# Reviewing a nanobody against a VapC ribonuclease

The binder, a nanobody, covers a largely nonpolar surface on a VapC toxin family PIN domain ribonuclease from Actinomycetota. The patch is formed by helices and an adjoining loop. All structures and outcomes here are computed rather than measured.

Target sequence: MESKKIILDTSAILTYFEGEEGKKTVEEFLIESASHEIELFIPFSAAIEFYYINFNSQGEETANQRFAMLMSLPVEVLKSIDEPYMIQAGRLKASYPISFADALIAAYVYLENASLVHKDPEYLTLENEINLITLPLKNKLT

Starting nanobody: QVQLVESGGGLVQVGGSLRLSCVVSGSYFEGLWIGWYRQAPGKRREMVADIISLPLIVYAGSVKGRFTISRDNAKKTSYLQMNNVKPEDTGVYYCRLKVLEYYWGQGTQVTVSS

Backbone model:
């Protein structure tokens, strides 16, 4: 049996919550997950980033409310930090010019053989390691 | 402690209407995935309507166009408006809230009579 696995990074989650370009793509994944057509995940570290981004921009009360909304979505939180995960996160951080936060997310994508929904150009350096679904970038040039 | 309390069930004639209510306490409510499920005797509990998040609202095919789910965030209440009811709509109706885990109400009986 084949089950398509999709992982949302922090930028994809924010795209949905902020109504940015690409929101409809995330909405389609949410619908498919709710109908059990795909498996949709968020890494624990993306949930942490979502929380403090909302805390910093809108305060603790809003962050708590939005975190409850995030946990209410048809998503599963990836929280296992076992030896294979630690090794892959470390390997990816060592091998590619990505942040520690991106390595934590990418390790789940690699181990789950999932596709990563994202807006971060840094993930493009991982295109030979993981499958990428890139949302439209917020292109504001001044 | 999260609690969900359904009300508004009862006897309704075929073709009639009924409005169910689900009051939520002990949890955040606004923007959260809330839905209505039903179970007839000897059958599995099935989804009737879900508000996953606005505007993501899903209905079972058998009730689409006849039932409407809604919410009042100030009252922490979800409603299921049941119109043009049919005998097959008979069952116990449960509301469900998801906040990491699923929480269910005790259920309210709806009986459709001819």
């Amino acid at each position: 049996m084949e089950s398509k696995k999709i992982i949302l990074d922090t930028s994809a989650i924010l795209t949905y919550f902020e109504g940015e370009e690409g929101k409809k793509t995330v909405e389609e994944f949410l619908i498919e997950s709710a109908s059990h057509e795909i498996e949709l995940f968020i890494p624990f570290s993306a949930a942490i980033e979502f929380y403090y981004i909302n805390f910093n921009s809108q305060g603790e009360e809003t962050a708590n409310q939005r975190f409850a909304m995030l946990m209410s979505l048809p998503v599963e939180v990836l929280k296992s930090i076992d030896e294979p995960y630690m090794i892959q996160a470390g390997r990816l951080k060592a091998s590619y010019p990505i942040s520690f936060a991106d390595a934590l997310i990418a390790a789940y994508v690699y181990l789950e053989n999932a596709s990563l929904v994202h807006k971060d150009p840094e993930y493009l350096t991982l295109e030979n390691e993981i499958n990428l679904i890139t949302l439209p970038l917020k292109n504001k040039l001044t | 402690q999260v609690q969900l309390v359904e009300s508004g069930g009862g006897l309704v004639q075929v073709g009639g209407s009924l409005r169910l209510s689900c009051v939520v306490s002990g949890s955040y409510f606004e923007g959260l995935w809330i839905g209505w499920y039903r179970q007839a005797p000897g059958k599995r509990r099935e989804m009737v309507a879900d508000i996953i998040s606005l505007p993501l609202i899903v209905y079972a095919g058998s009730v689409k166009g006849r039932f409407t789910i809604s919410r009042d965030n100030a009252k922490k209440t979800s409603y299921l408006q049941m119109n043009n009811v049919k005998p097959e709509d008979t069952g116990v109706y449960y509301c469900r809230l998801k906040v990491l885990e699923y929480y269910w109400g005790q259920g309210t009986q709806v009986t459709v009579s001819s």

Numbering is sequential along each chain. Each mutant is made from, and compared with, the best design so far, called the parent. Replacements are always in the binder.

## 1. Gly31Ser

Gly31, in CDR1, only grazes the target's Met69. In the presence of Gly31Ser, predicted binding appears greatly diminished. No reliable complex emerges, so there are no new contacts to read. The loop may need glycine's small size or backbone freedom.

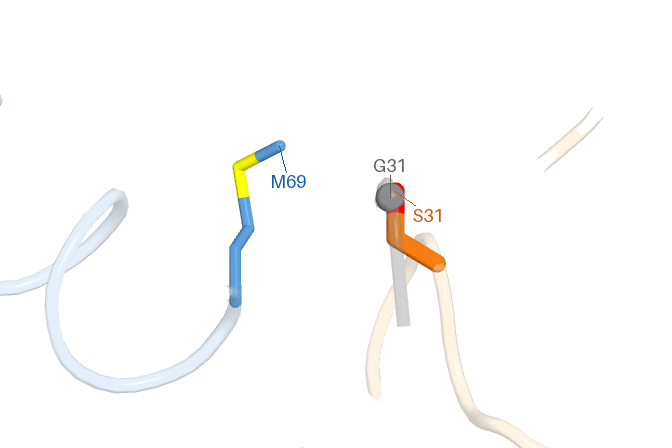
Gly31Ser near the target's Met69, with the old side chain gray, the new one orange and target residues blue. The close-ups each come from a single predicted structure, whose polar contacts are dashed; the text follows the consensus of the predictions, so the two can differ.

## 2. Trp33Val

Trp33, in CDR1, lies against the target's Ser72, Leu73 and Pro74, and its backbone hydrogen-bonds to Ser72. With Trp33Val, the binder may well bind less avidly, the modelling suggests. Valine keeps the hydrogen bond but misses Pro74, and CDR1 loses its contacts with the target's Gln65. The broad indole probably covers this loop better.

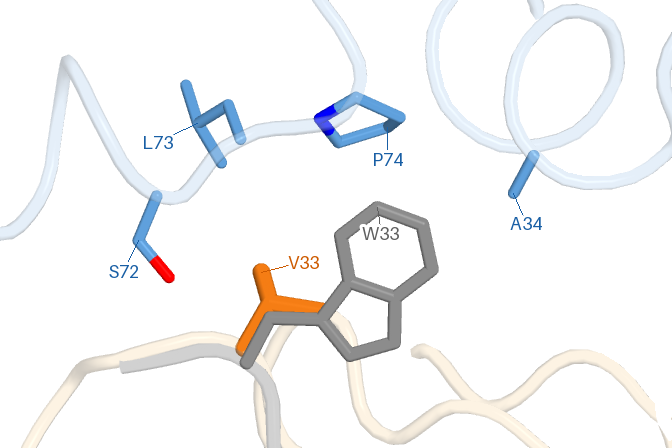
Trp33Val with the target's Ala34, Ser72, Leu73 and Pro74.

## 3. Val99Phe

Val99, in CDR3, makes only marginal contact with the target's Met71. The Val99Phe mutant is expected to bind more avidly than the parent. The ring rests on the target's Ala68, plausibly burying helix surface that valine cannot reach. Phe99 is carried forward.

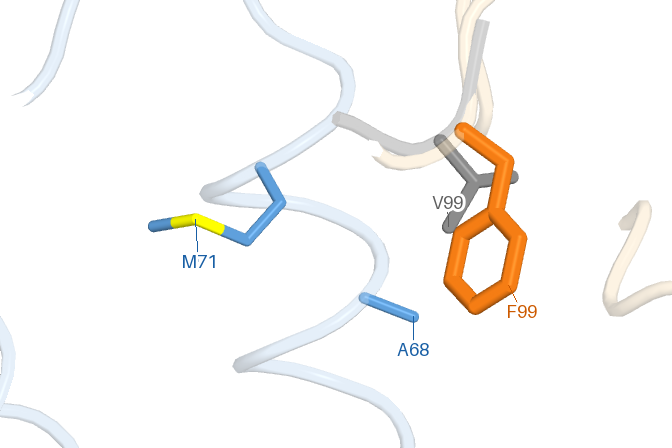
Val99Phe with the target's Ala68 and Met71.

## 4. Leu32Ala

Leu32, in CDR1, sits against the target's Ala68, Met69 and Ser72. The computed annotation for Leu32Ala is strongly affinity-reducing. The mutant has no dependable binding position, perhaps because a methyl group leaves a gap at the center of the interface.

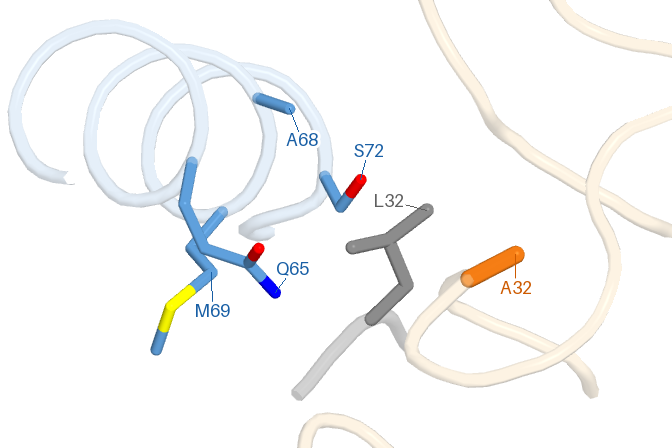
Leu32Ala with the target's Gln65, Ala68, Met69 and Ser72.

## 5. Gly31Val

This replacement puts a branched, nonpolar side chain where Gly31 brushes the target's Met69. Under Gly31Val, predicted affinity goes down sharply, and the complex cannot be modelled with confidence. Since serine fares similarly, polarity alone is unlikely to be the problem.

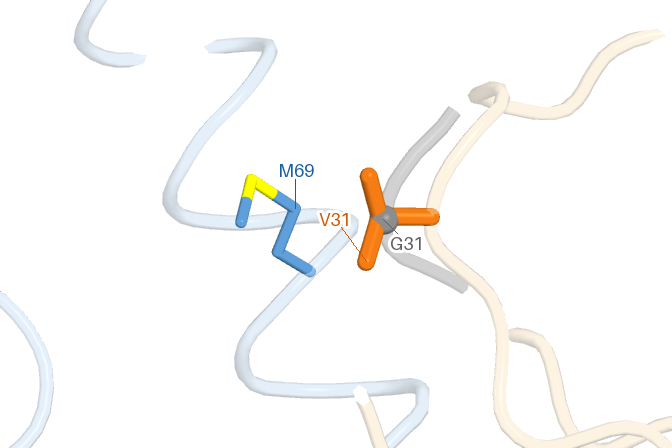
Gly31Val beside the target's Met69.

## 6. Gly31Ser

Serine returns to the glycine site by the target's Met69, now in a parent carrying Phe99. With it present, modelled binding again appears much diminished. The binder's placement is uncertain, so the change in CDR3 does not seem to ease the constraint on CDR1.

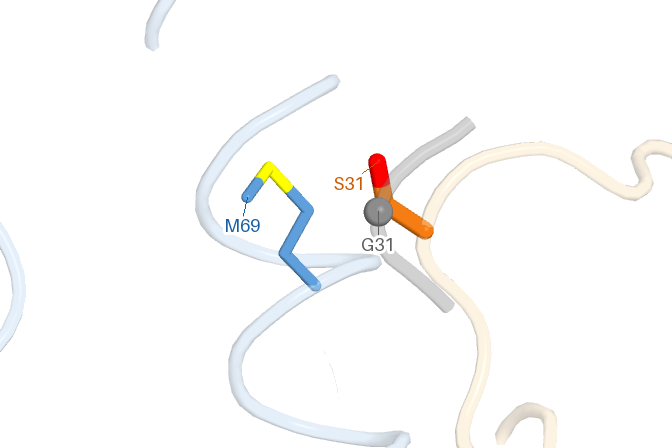
Gly31Ser in the Phe99 background, with the target's Met69.

## 7. Val58Ile

Val58, in CDR2, leans on the target's Ile31. With Val58Ile, the binder is predicted to bind much as before. Isoleucine only skims the target's Ile31 and Ala34, while the binder's Ile52 loses Ala34. The extra carbon apparently adds no useful burial, and Val58 stays.

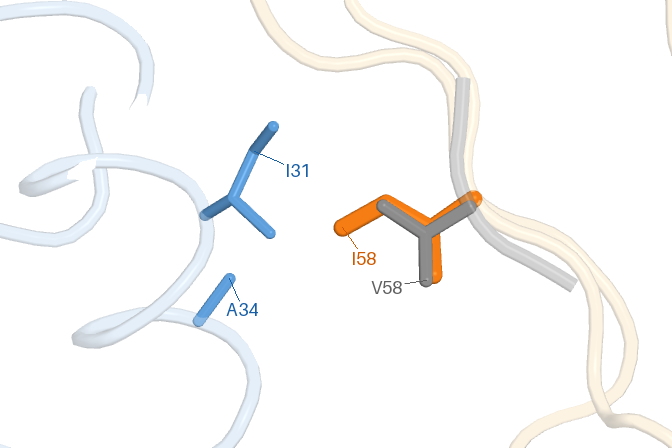
Val58Ile with the target's Ile31 and Ala34.

## 8. Ile52Leu

Ile52, in CDR2, nestles among the target's Ile31, Ala34 and Pro74. The Ile52Leu mutant is expected to bind far less avidly than the parent. No credible arrangement of the pair is found. These side chains are isomers, so the position of the branch probably matters, either for fit or for supporting CDR2.

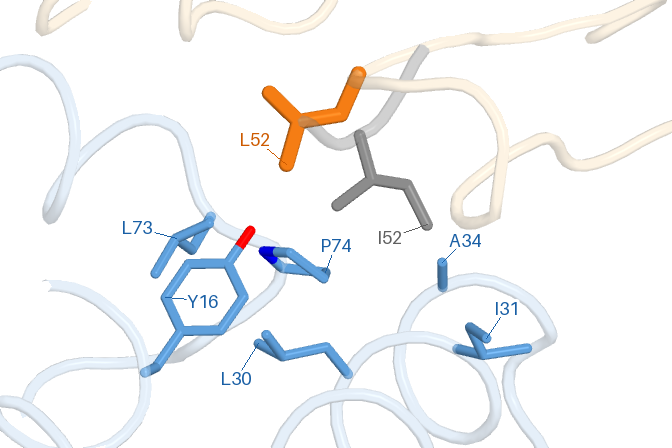
Ile52Leu with the target's Tyr16, Leu30, Ile31, Ala34, Leu73 and Pro74.

## 9. Gly31Gln

A long, flexible amide takes the place of Gly31, which just reaches the target's Met69. Gly31Gln is annotated as strongly affinity-reducing in the predictions, again without a trustworthy complex. Three unlike side chains give the same result, suggesting a lack of room or a backbone shape that favors glycine.

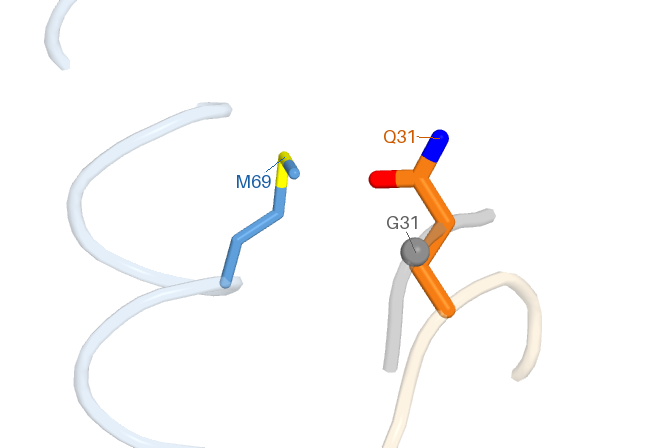
Gly31Gln beside the target's Met69.

## 10. Glu30Asn

Glu30, in CDR1, hydrogen-bonds through its backbone to the target's Gln65. Under Glu30Asn, computed affinity goes down. Asparagine preserves that bond, so the contacts do not explain the decline. The lost negative charge could play a part.

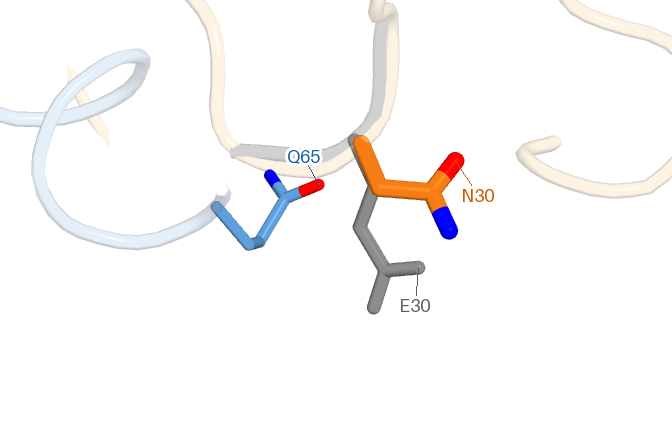
Glu30Asn with the target's Gln65.

## 11. Leu100Ile

Leu100, in CDR3, rests against the target's Met71. In the presence of Leu100Ile, predicted binding appears essentially unaffected. Isoleucine keeps the contact and adds a hydrogen bond between its backbone and that of Met71. The site seems tolerant of either branching pattern, and the parent is retained.

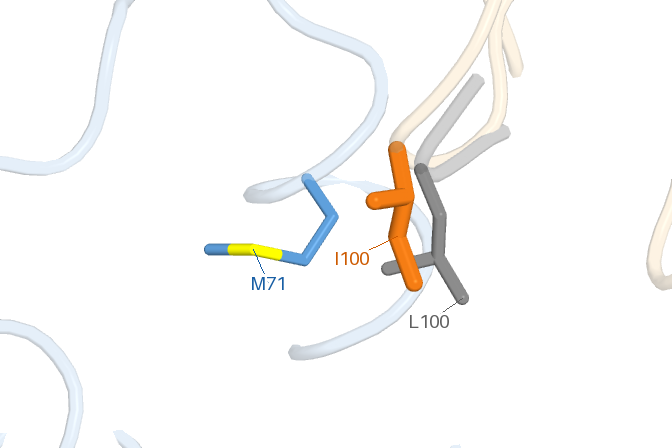
Leu100Ile with the target's Met71.

## 12. Leu100Tyr

An aromatic ring now replaces the leucine lying on the target's Met71. With Leu100Tyr, the binder may well bind more avidly, according to the prediction. Tyrosine spreads across the target's Phe67, Ala68 and Met71, although the binder's Lys98 loses a hydrogen bond to the Met71 backbone. Wider coverage of nonpolar surface is the likely benefit. Tyr100 joins Phe99 in the parent.

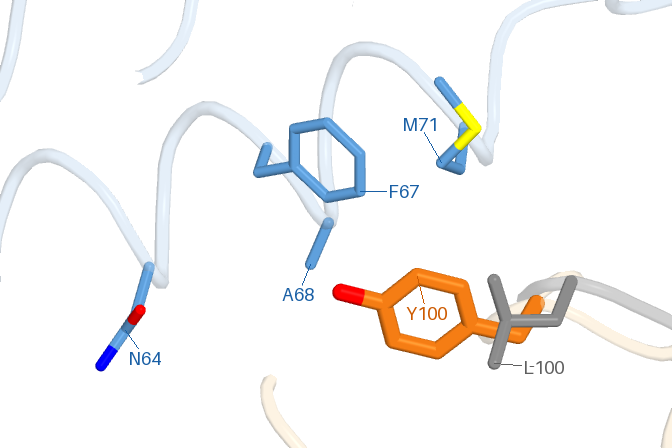
Leu100Tyr with the target's Asn64, Phe67, Ala68 and Met71.

## 13. Ser53Pro

Ser53, in CDR2, forms a hydrogen bond with the target's Tyr16. The Ser53Pro mutant should, by computation, bind more avidly than the parent. Proline bonds to Tyr16 through its backbone and fits against the target's Met69 and Leu73. The binder's neighboring Leu54 gains both packing and a backbone hydrogen bond with Tyr16, while CDR1 gives up some helix contacts. The ring may fill nonpolar space and also steady the loop. Pro53 is kept.

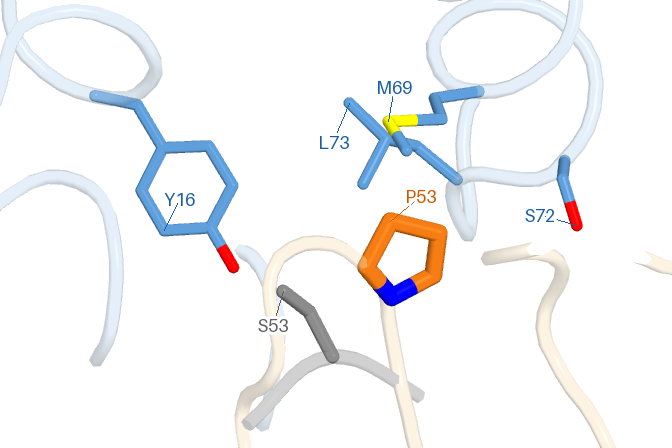
Ser53Pro with the target's Tyr16, Met69, Ser72 and Leu73.

## 14. Trp33Phe

In the current parent, Trp33 spans the target's Ala34, Ser72, Leu73 and Pro74. The predicted annotation for Trp33Phe is affinity-reducing. Phenylalanine holds on to Pro74 and Ser72, including the backbone hydrogen bond, but loses Ala34 and Leu73. Together with the valine result, this suggests that the site needs tryptophan's full breadth.

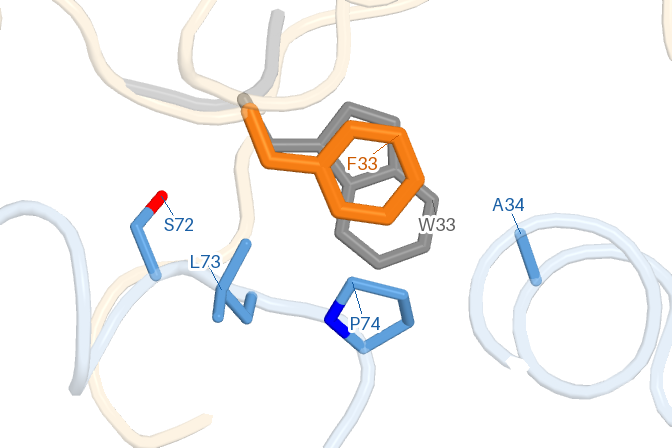
Trp33Phe with the target's Ala34, Ser72, Leu73 and Pro74.

## 15. Leu32Ala

Alanine is tried again at Leu32, which now contacts the target's Ala68 and Ser72. Under Leu32Ala, modelled affinity goes down, though less steeply than before. Alanine scarcely reaches Ser72, and the binder's Trp33 loses Leu73 and Ser72, hydrogen bond included. Leucine therefore seems to seat its neighbor as well as supply its own contacts.

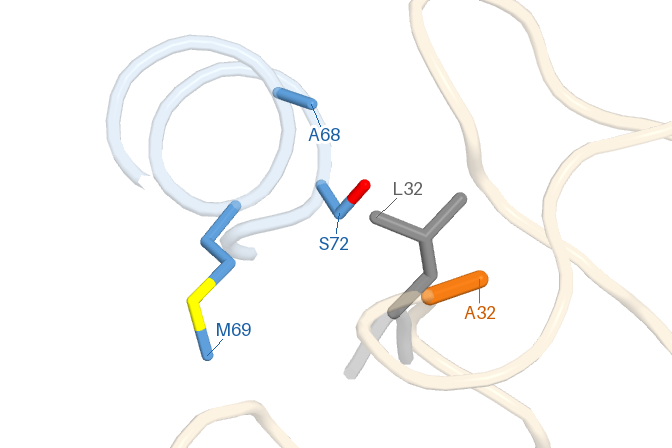
Leu32Ala in the later parent, with the target's Ala68, Met69 and Ser72.

## 16. Leu56Lys

Leu56, in CDR2, lies along the target's Glu27, Leu30 and Ile31. In the presence of Leu56Lys, predicted binding appears diminished. Lysine retains only Ile31 and forms no salt bridge with Glu27, and contacts regained by CDR1 do not compensate. Despite the nearby acid, this stretch of helix appears to prefer a nonpolar partner.

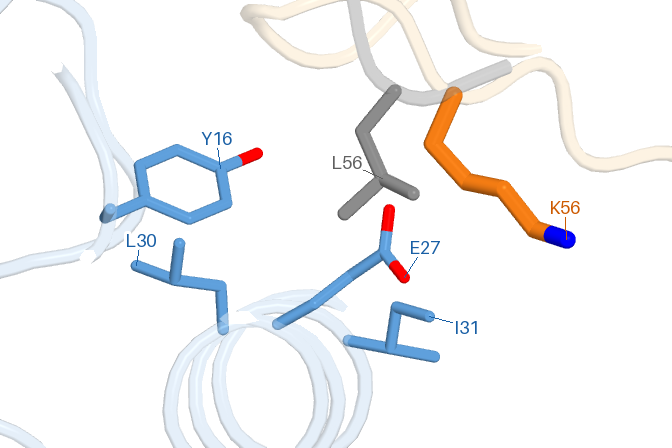
Leu56Lys with the target's Tyr16, Glu27, Leu30 and Ile31.

## 17. Tyr28Gln

Tyr28, in CDR1, rests on the target's Ala68. With Tyr28Gln, the binder is expected to bind about as before. Glutamine lightly brushes the target's Gln65 and Ala68, while the binder's Glu30 and Leu32 recover contacts with Gln65 and Met69, respectively. These shifts may offset the loss of the ring. The parent stands.

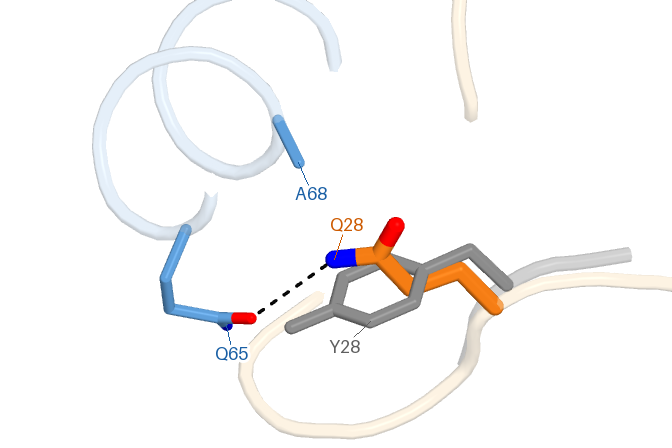
Tyr28Gln with the target's Gln65 and Ala68.

## The resulting design

The best design combines Ser53Pro, Val99Phe and Leu100Tyr. It is predicted to bind far better than the starting nanobody, with a confidently modelled interface.

Final nanobody: QVQLVESGGGLVQVGGSLRLSCVVSGSYFEGLWIGWYRQAPGKRREMVADIIPLPLIVYAGSVKGRFTISRDNAKKTSYLQMNNVKPEDTGVYYCRLKFYEYYWGQGTQVTVSS

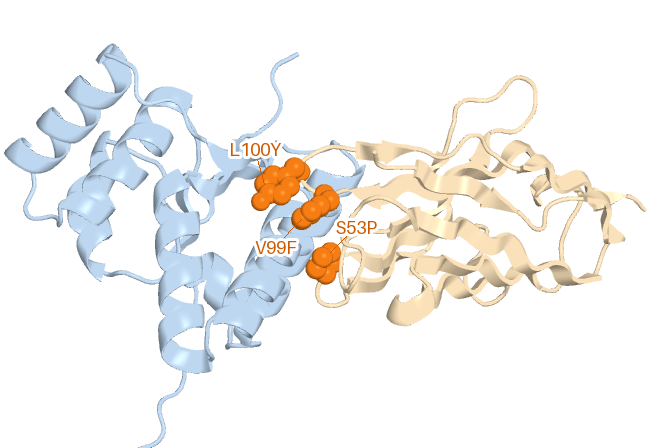
The whole final complex, with the target pale blue, the binder pale orange and side chains that differ from the start as orange spheres.

## What the predictions favor

The predictions favor broad nonpolar coverage of the target from Ala68 to Pro74, supported by backbone hydrogen bonds. In the binder's CDR1, that means leucine at 32 and tryptophan at 33, both meeting the target's Ser72. In CDR3, aromatic rings at 99 and 100 suit the surface around the target's Ala68 and Met71, although Tyr100 ends up contacting only Met71. The binder's Lys98, never varied, hydrogen-bonds to the backbone of the target's Leu73 and Val75.

In CDR2, proline at 53 is favored near the target's Tyr16, Met69 and Leu73, and leucine at 56 against its Leu30 and Ile31. Isoleucine is preferred over leucine at 52, even though it is not among the final interface contacts. Positions 28 and 58 tolerate the single alternative tried at each.

The changes to avoid, on these predictions, are adding a side chain at Gly31, shrinking Leu32 or Trp33, rebranching Ile52, and placing asparagine at 30 or lysine at 56.